Engineer: The surface this antibody Fv covers, on a thioesterase from Gammaproteobacteria, is an exposed loop and the helices around it.

The target sequence: MVDLIALQALYDAEISLVEPMQLKVVSFVDDSLTVRAPLECNKNHHGTAFGGSLYCGLLLAGWGHVHLLLEEAGLKADIVVSKAEIKYRLPVAQDFEAYTVAPKAEFKQRFLEGVGKKGRGKLELTSRVDVDGKQAAALKVQFTVY

The starting Fv: VH: QVQLVQSGAEVKKPGSSVKVSCKASGGSISTGRLSWVRQAPGQGLEWMGWIVPKINVTNYAQKFQGRVIITADESSNTAYMELNSLKSEDTAVYYCAKGEYLSTSSGYYYSLVDLAIWGQGTMVTVSS VL: DIVLTQTPLSLPVSLGDQASISCRSSQSLVRSYGNTDLHWYLQKPGQSPKLLIYKVSNRFSGVPDRFSGSGSGTDFTLKISRVEAEDLGVYFCSQESRSNRITFGAGTKLELK

Predicted starting complex, target first:
Amino acid sequence: MVDLIALQALYDAEISLVEPMQLKVVSFVDDSLTVRAPLECNKNHHGTAFGGSLYCGLLLAGWGHVHLLLEEAGLKADIVVSKAEIKYRLPVAQDFEAYTVAPKAEFKQRFLEGVGKKGRGKLELTSRVDVDGKQAAALKVQFTVY
Amino acid sequence: QVQLVQSGAEVKKPGSSVKVSCKASGGSISTGRLSWVRQAPGQGLEWMGWIVPKINVTNYAQKFQGRVIITADESSNTAYMELNSLKSEDTAVYYCAKGEYLSTSSGYYYSLVDLAIWGQGTMVTVSS
Amino acid sequence: DIVLTQTPLSLPVSLGDQASISCRSSQSLVRSYGNTDLHWYLQKPGQSPKLLIYKVSNRFSGVPDRFSGSGSGTDFTLKISRVEAEDLGVYFCSQESRSNRITFGAGTKLELK
């Protein structure tokens, strides 16, 4: 059983940008983590979402997902980003949600087995921000745990 | 709350094997992870390994690698520890112990804490 | 593996005394985000170990407030403000902060003078 209140508390306590972004955990359903941020405190000079805020929201959705996978499995490891690639496709002129795409079951299992047996593992996650059903931004991140 | 009940004491000869069971009640064996810990007479605690039953992943202490097998059977809500090639120095009480989600700070969130709930122990005596 | 060194190994007390037990780790137990999985157990004669304090300073359910834990990094302390007869036994520290491998201190026997 995952604890979204605990994830929010962890974000608030340990990640300095969460508070000024007003980043909130929304849901973890069907192996997909969703976080939300308001536009107002995340604007660029054009009045749309700052690309840095989109990146951080997308990254923290992925990071939070890995954290929840480890917690559910009873495994303890530090999570770092080893690679990240973002694509910006549409401006975001509203409050936004970043959600992870469910990883394939085989990759998730191999990751958890690696962490459990070797204390190390890598998992690639994709996260997205959509506007009107279209992809506005997407982040592909390789997380390394140790 | 979760309770862990272990199988009874055993007397074994050197070179043989022992398999100790640990049955959970009041909760599932498969939540979190379950460890085996032993204690030789008059000695301290020694972690042997754990299993994450949900994903069937084990981690063994180096000292026991190759001699210990930890398994779990979700249908019977029971975990097992098998120790092979027994020696006299394996004489000990063997405990199972389970992790539990516990609140931290003022109770604002929960975190997994291993070895929170312990079985009653199983004495295994290895003698000629 | 991380070595935990407990001192003293034996602690004679009179009932009502303050008691203090040290656990020193060979490496820092602090993980990212301030997590420190250092725990304390009491094993009374003839019984299984029981969890007393988890994550340095959190009392487990049913543990009296005369027990307190503190410390950071490599140095940790369990204190009993007024020892009672039911507190006698062997105290162990344990860690699970890295590699998901668990180690214990050698134990501290709290006993009457």

Analyst: All structures and binding outcomes here are predictions, without experimental backing. H: and L: mark the binder's heavy and light chains, unprefixed residues are the target's, and numbering is sequential along each chain.

Engineer: Is H:R33Y+H:Y109L a good idea or a bad idea for binding?

Analyst: Bad idea; predicted binding drops sharply. At the start, H:R33 hydrogen-bonds to the G74 backbone, and H:Y109 in CDR-H3 rests on A6 and A9. This candidate has no reliable pose, and neither substitution can be blamed alone.

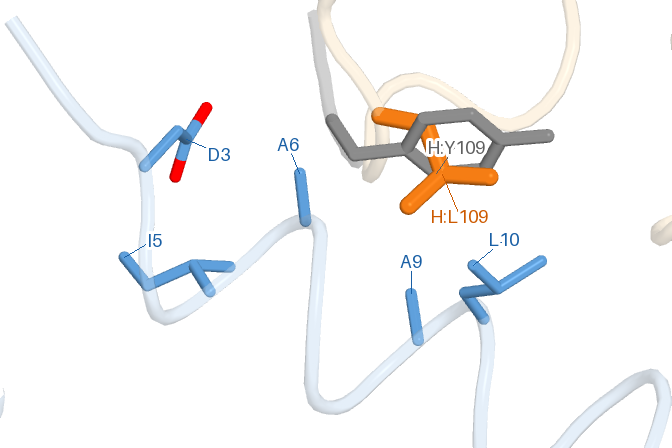
H:Y109L overlaid on the earlier pose near A6, A9 and L10, with the old side chain gray, the new orange and target residues blue. Each close-up shows one of several predicted models, with close polar atoms joined by dashes; the text counts only contacts that most of the models share.

Engineer: Is L:Y33F bad news for binding?

Analyst: No, the prediction is good news, making this the best design so far. Both rings at this CDR-L1 position touch L10, E14 and W63, so the largely hydrophobic patch may prefer one without a hydroxyl. The gain comes despite L:R98 losing its salt bridge to D78.

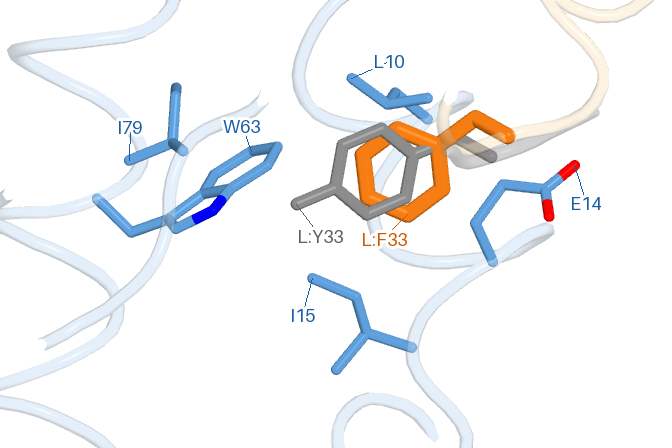
L:Y33F beside L10, E14 and W63.

Engineer: How does L:E96D+L:N100P affect recognition?

Analyst: Predicted recognition suffers. In CDR-L3, L:D96 gains a salt bridge to K76, but proline trades the asparagine's contacts with L75 and K76 for one with G119. It cannot donate the hydrogen bond to the K76 backbone, which may outweigh the new bridge.

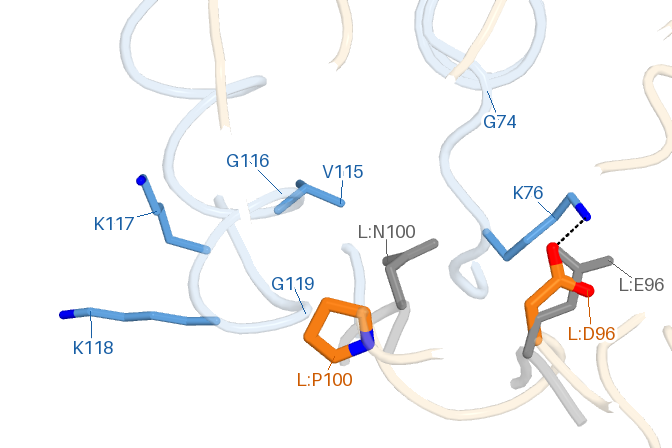
L:E96D+L:N100P near K76 and G119.

Engineer: L:D37G: good idea or bad?

Analyst: Neither, really. Predicted binding holds steady, and the aspartate stays. Glycine gives up packing and a salt bridge with K76, while H:Y101 picks up M1, possibly compensating.

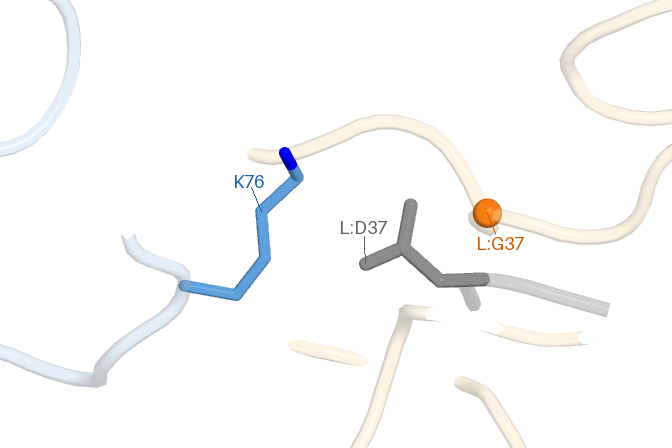
L:D37G beside K76.

Engineer: Would H:Y109E+L:R31F be bad news?

Analyst: Yes, very bad news for predicted binding. H:Y109 covers A6 and L10, while L:R31 lies along K76 and A77, hydrogen-bonds to the K76 backbone and pairs with D78. No dependable pose remains. Charge on a hydrophobic patch or lost polar bonds could each be responsible.

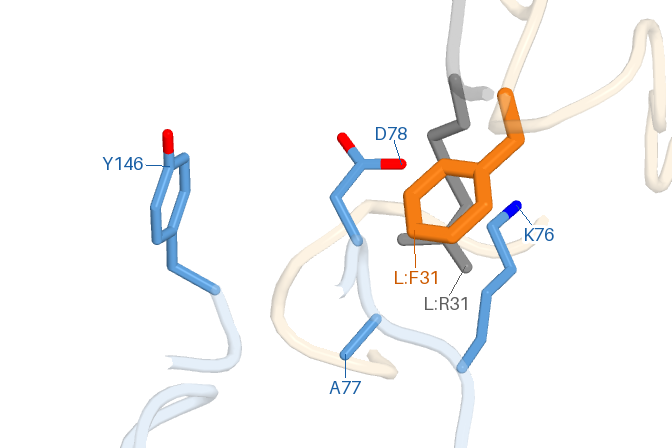
L:R31F near K76, A77 and D78.

Engineer: What does L:R31I alone do to recognition?

Analyst: Modelled recognition suffers badly, again without a trustworthy pose. Isoleucine, like phenylalanine, lacks arginine's charge and side-chain hydrogen bonding, suggesting that the stretch from K76 to D78 needs a long, polar partner.

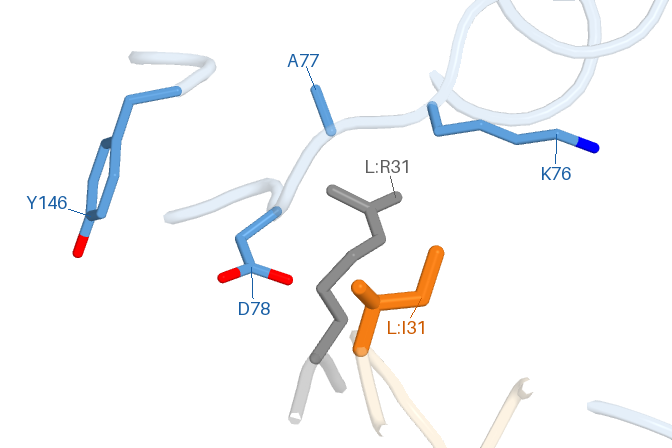
L:R31I near K76, A77 and D78.

Engineer: Is H:G107R a good idea or a bad one?

Analyst: Good idea; predicted affinity rises. The glycine in CDR-H3 has no lasting contact, whereas arginine reaches E14 and forms a salt bridge, the likely source of the gain. It joins L:Y33F in the best design so far.

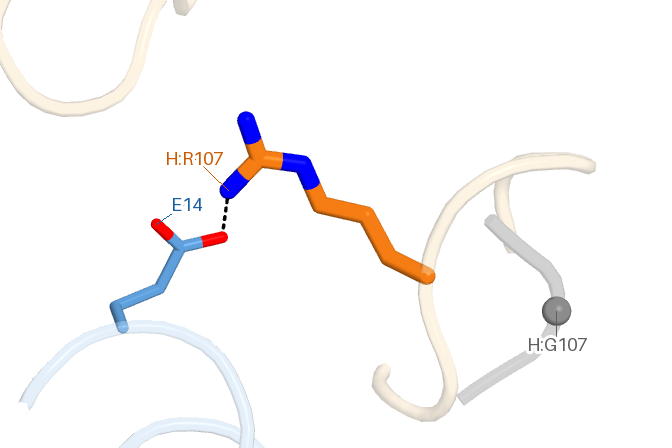
H:G107R beside E14, with the old binder overlaid on the new pose.

Engineer: Does H:S111Y spell bad news?

Analyst: Yes, computed binding falls steeply. Serine only grazes E71, and tyrosine finds no stable partner. H:Y110 gains contact with D3, but H:Y109 leaves A6 and H:T58 loses its backbone hydrogen bond to K117. The bulk may displace CDR-H3 and shift the binder.

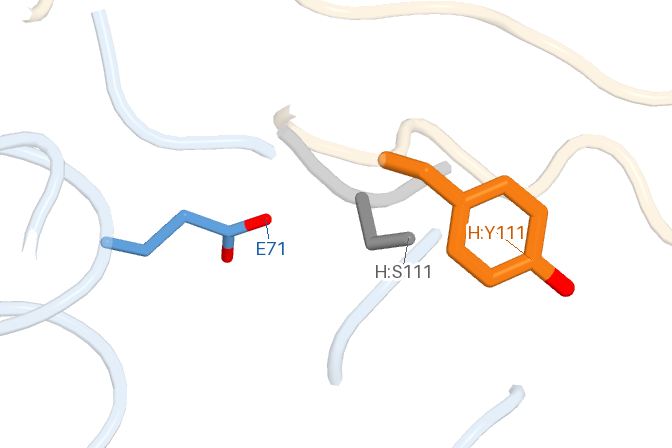
H:S111Y near E71.

Engineer: What is the effect of L:S32Y on recognition?

Analyst: Recognition is predicted to suffer. Tyrosine keeps the backbone hydrogen bond to D78 and reaches V80, but loses serine's side-chain bond to D78. The links from L:R31 to D78, H:T58 to K117 and L:N100 to L75 also go. A small hydroxyl side chain seems to fit better.

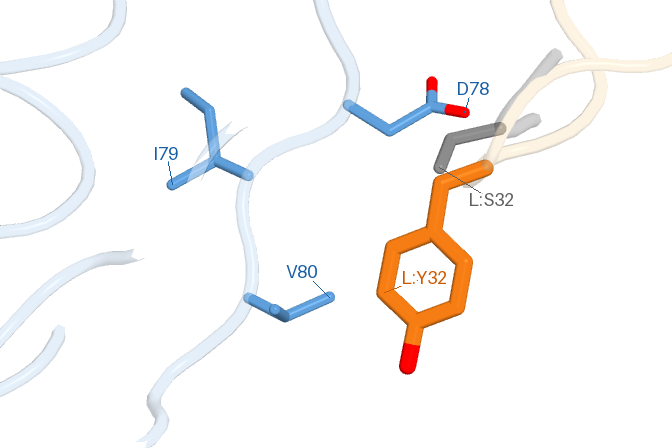
L:S32Y beside D78, I79 and V80.

Engineer: Good idea or bad: H:Y108F?

Analyst: Neither; expected binding holds steady, so tyrosine stays. Either ring merely brushes A9, apparently leaving the hydroxyl little to do.

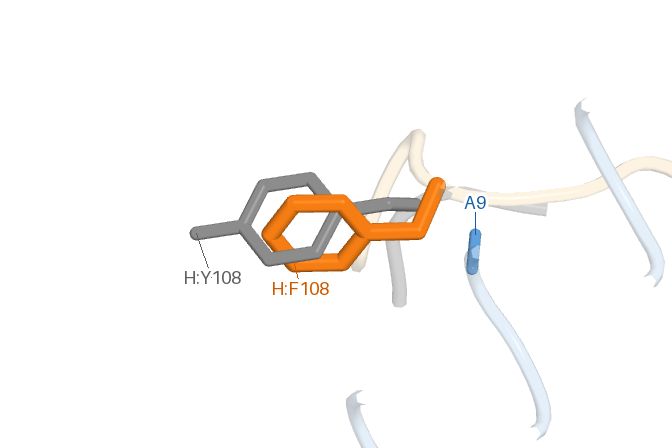
H:Y108F near A9.

Engineer: Is L:F33N bad news for the binder?

Analyst: Yes, predicted binding is far weaker. Phenylalanine lies against E14 and W63, while asparagine scarcely reaches E14. Backbone hydrogen bonds from L:S32 to D78 and H:T58 to K117 disappear too. Since tyrosine also fills this spot, an aromatic ring probably helps seat the loop.

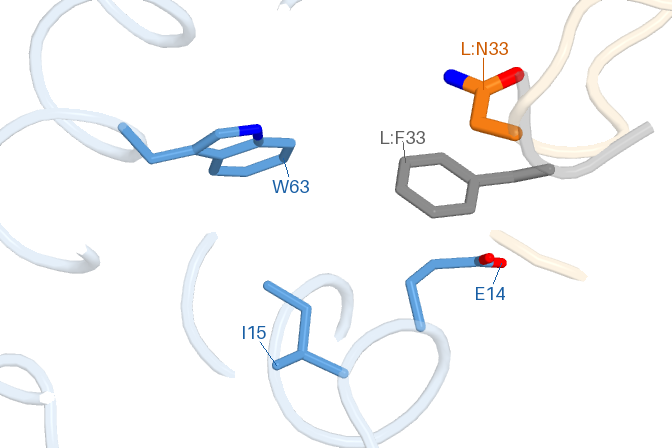
L:F33N beside E14, I15 and W63.

Engineer: How does recognition respond to H:V52A+L:E96D?

Analyst: Predicted recognition improves, and both substitutions enter the best design so far. In CDR-H2, alanine largely withdraws from A73 while H:I55 settles onto A73 and L75, perhaps using the freed room. The shorter L:D96 keeps the salt bridge to K76, though L:R31 loses its own to D78. Neither substitution earns the credit alone.

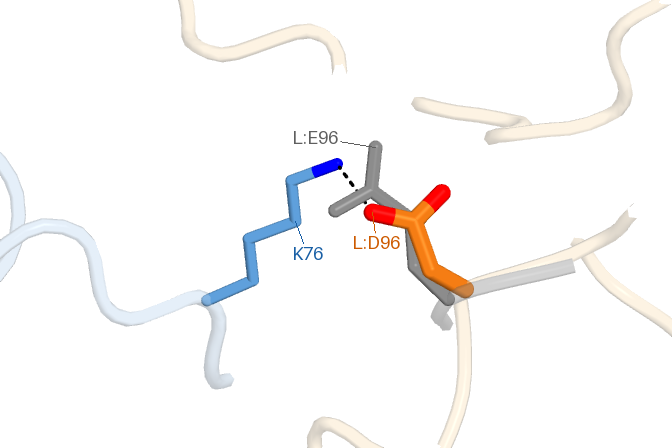
L:E96D beside K76.

Engineer: Would H:R33T be a good idea or a bad one?

Analyst: Bad idea; modelled binding drops. Threonine in CDR-H1 removes a positive charge near K76 and touches G74, but loses the hydrogen bond to the G74 backbone. Bonds around K76 rearrange, and H:I55 leaves L75. Arginine's reach seems worth the repulsion.

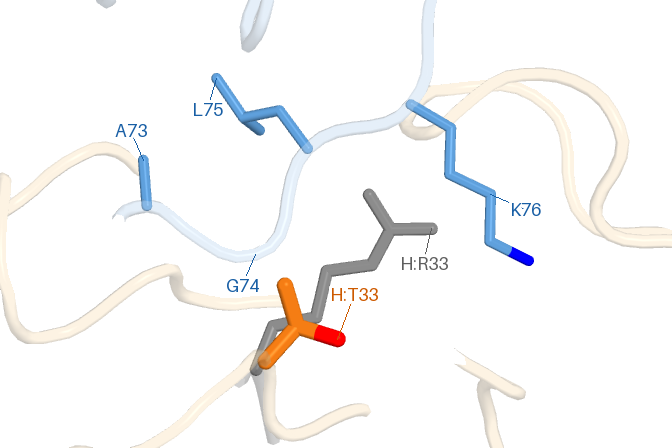
H:R33T near G74, L75 and K76.

Engineer: Is L:D37E+L:S99V bad news?

Analyst: Yes, binding is predicted to weaken. Glutamate keeps the K76 salt bridge, and valine adds contact with G119 where serine had no steady partner. L:N100 stops packing against K76 but bonds to the V115 backbone, and L:R31 regains its D78 bridge. These contacts don't readily explain the decline.

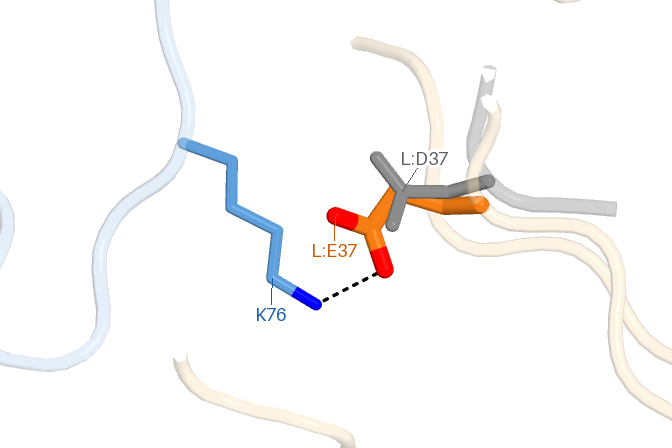
L:D37E beside K76.

Engineer: What happens to recognition with H:R33Y+H:N59Y?

Analyst: Computed recognition suffers greatly. The original residues hydrogen-bond to the backbones of G74 and G116 respectively, and the candidate has no convincing pose. Bulky rings may not fit so near the target's backbone, but H:R33Y appears only in pairs, leaving its share uncertain.

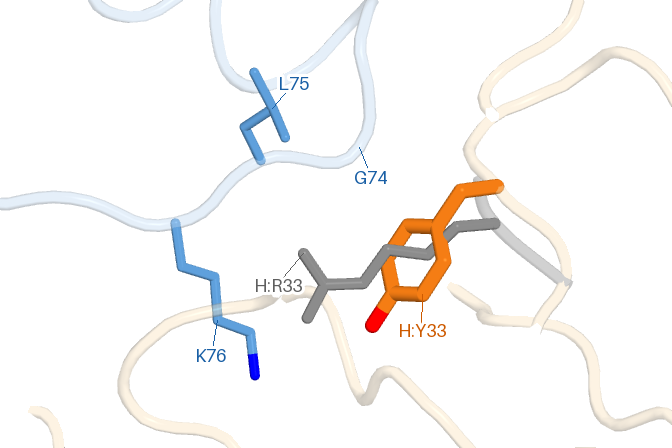
H:R33Y near G74, L75 and K76.

Engineer: H:Y108G: good idea or bad?

Analyst: Neither, really; predicted affinity is about level, and tyrosine stays. The ring has no persistent contact by now, and glycine only skims A9. L:R31 and L:R98 regain salt bridges to D78 without evident benefit.

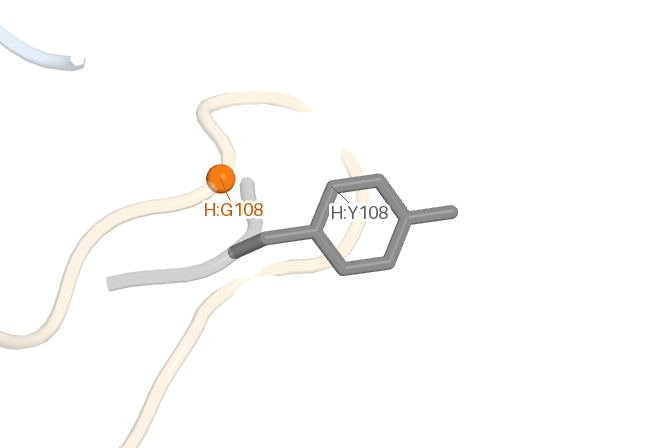
H:Y108G, with no target residue close enough to draw.

Engineer: Is H:S105A bad news?

Analyst: No, the prediction is neither good nor bad, so serine stays. Neither side chain at this CDR-H3 position holds a steady contact with the target.

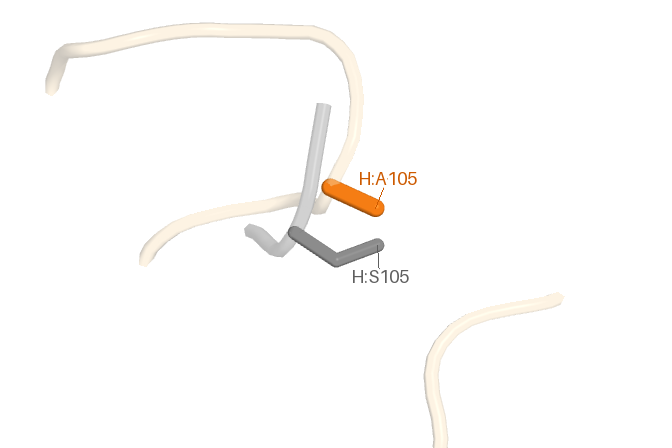
H:S105A, with no target residue close enough to draw.

Engineer: Which design is best overall?

Analyst: The one carrying H:V52A+H:G107R+L:Y33F+L:E96D, predicted to bind far better than the start, with a confidently modelled interface.

Its sequence: VH: QVQLVQSGAEVKKPGSSVKVSCKASGGSISTGRLSWVRQAPGQGLEWMGWIAPKINVTNYAQKFQGRVIITADESSNTAYMELNSLKSEDTAVYYCAKGEYLSTSSRYYYSLVDLAIWGQGTMVTVSS VL: DIVLTQTPLSLPVSLGDQASISCRSSQSLVRSFGNTDLHWYLQKPGQSPKLLIYKVSNRFSGVPDRFSGSGSGTDFTLKISRVEAEDLGVYFCSQDSRSNRITFGAGTKLELK

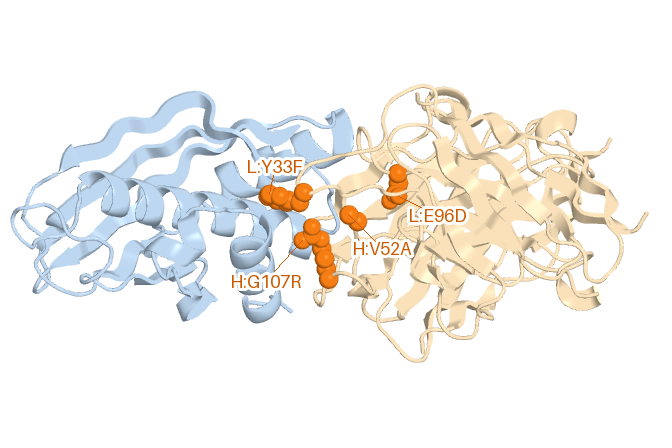
The final complex, with the target pale blue, the binder pale orange and side chains that differ from the start as orange spheres.

Engineer: What does this target want from a binder?

Analyst: The predictions favor a polar grip from G74 to D78: backbone hydrogen bonds from H:R33, H:L112 and L:N100, a small hydroxyl at L:S32, and arginine at L:R31, although its salt bridge is dispensable. Acidic L:D96 and L:D37 meet K76, though the latter can go at little cost.

On the helices, they favor phenylalanine at L:F33 against L10 and W63, and a long positive side chain at H:R107 for E14. H:Y109 covers A6, A9 and L10, while H:W50 and H:I55 supply hydrophobic packing around L75.

They argue against hydrophobic replacements for L:R31, shortening H:R33, bulk at L:S32 or H:S111, and a small polar residue at L:F33. H:S105 and H:Y108 tolerate the substitutions tried but show no predicted gain.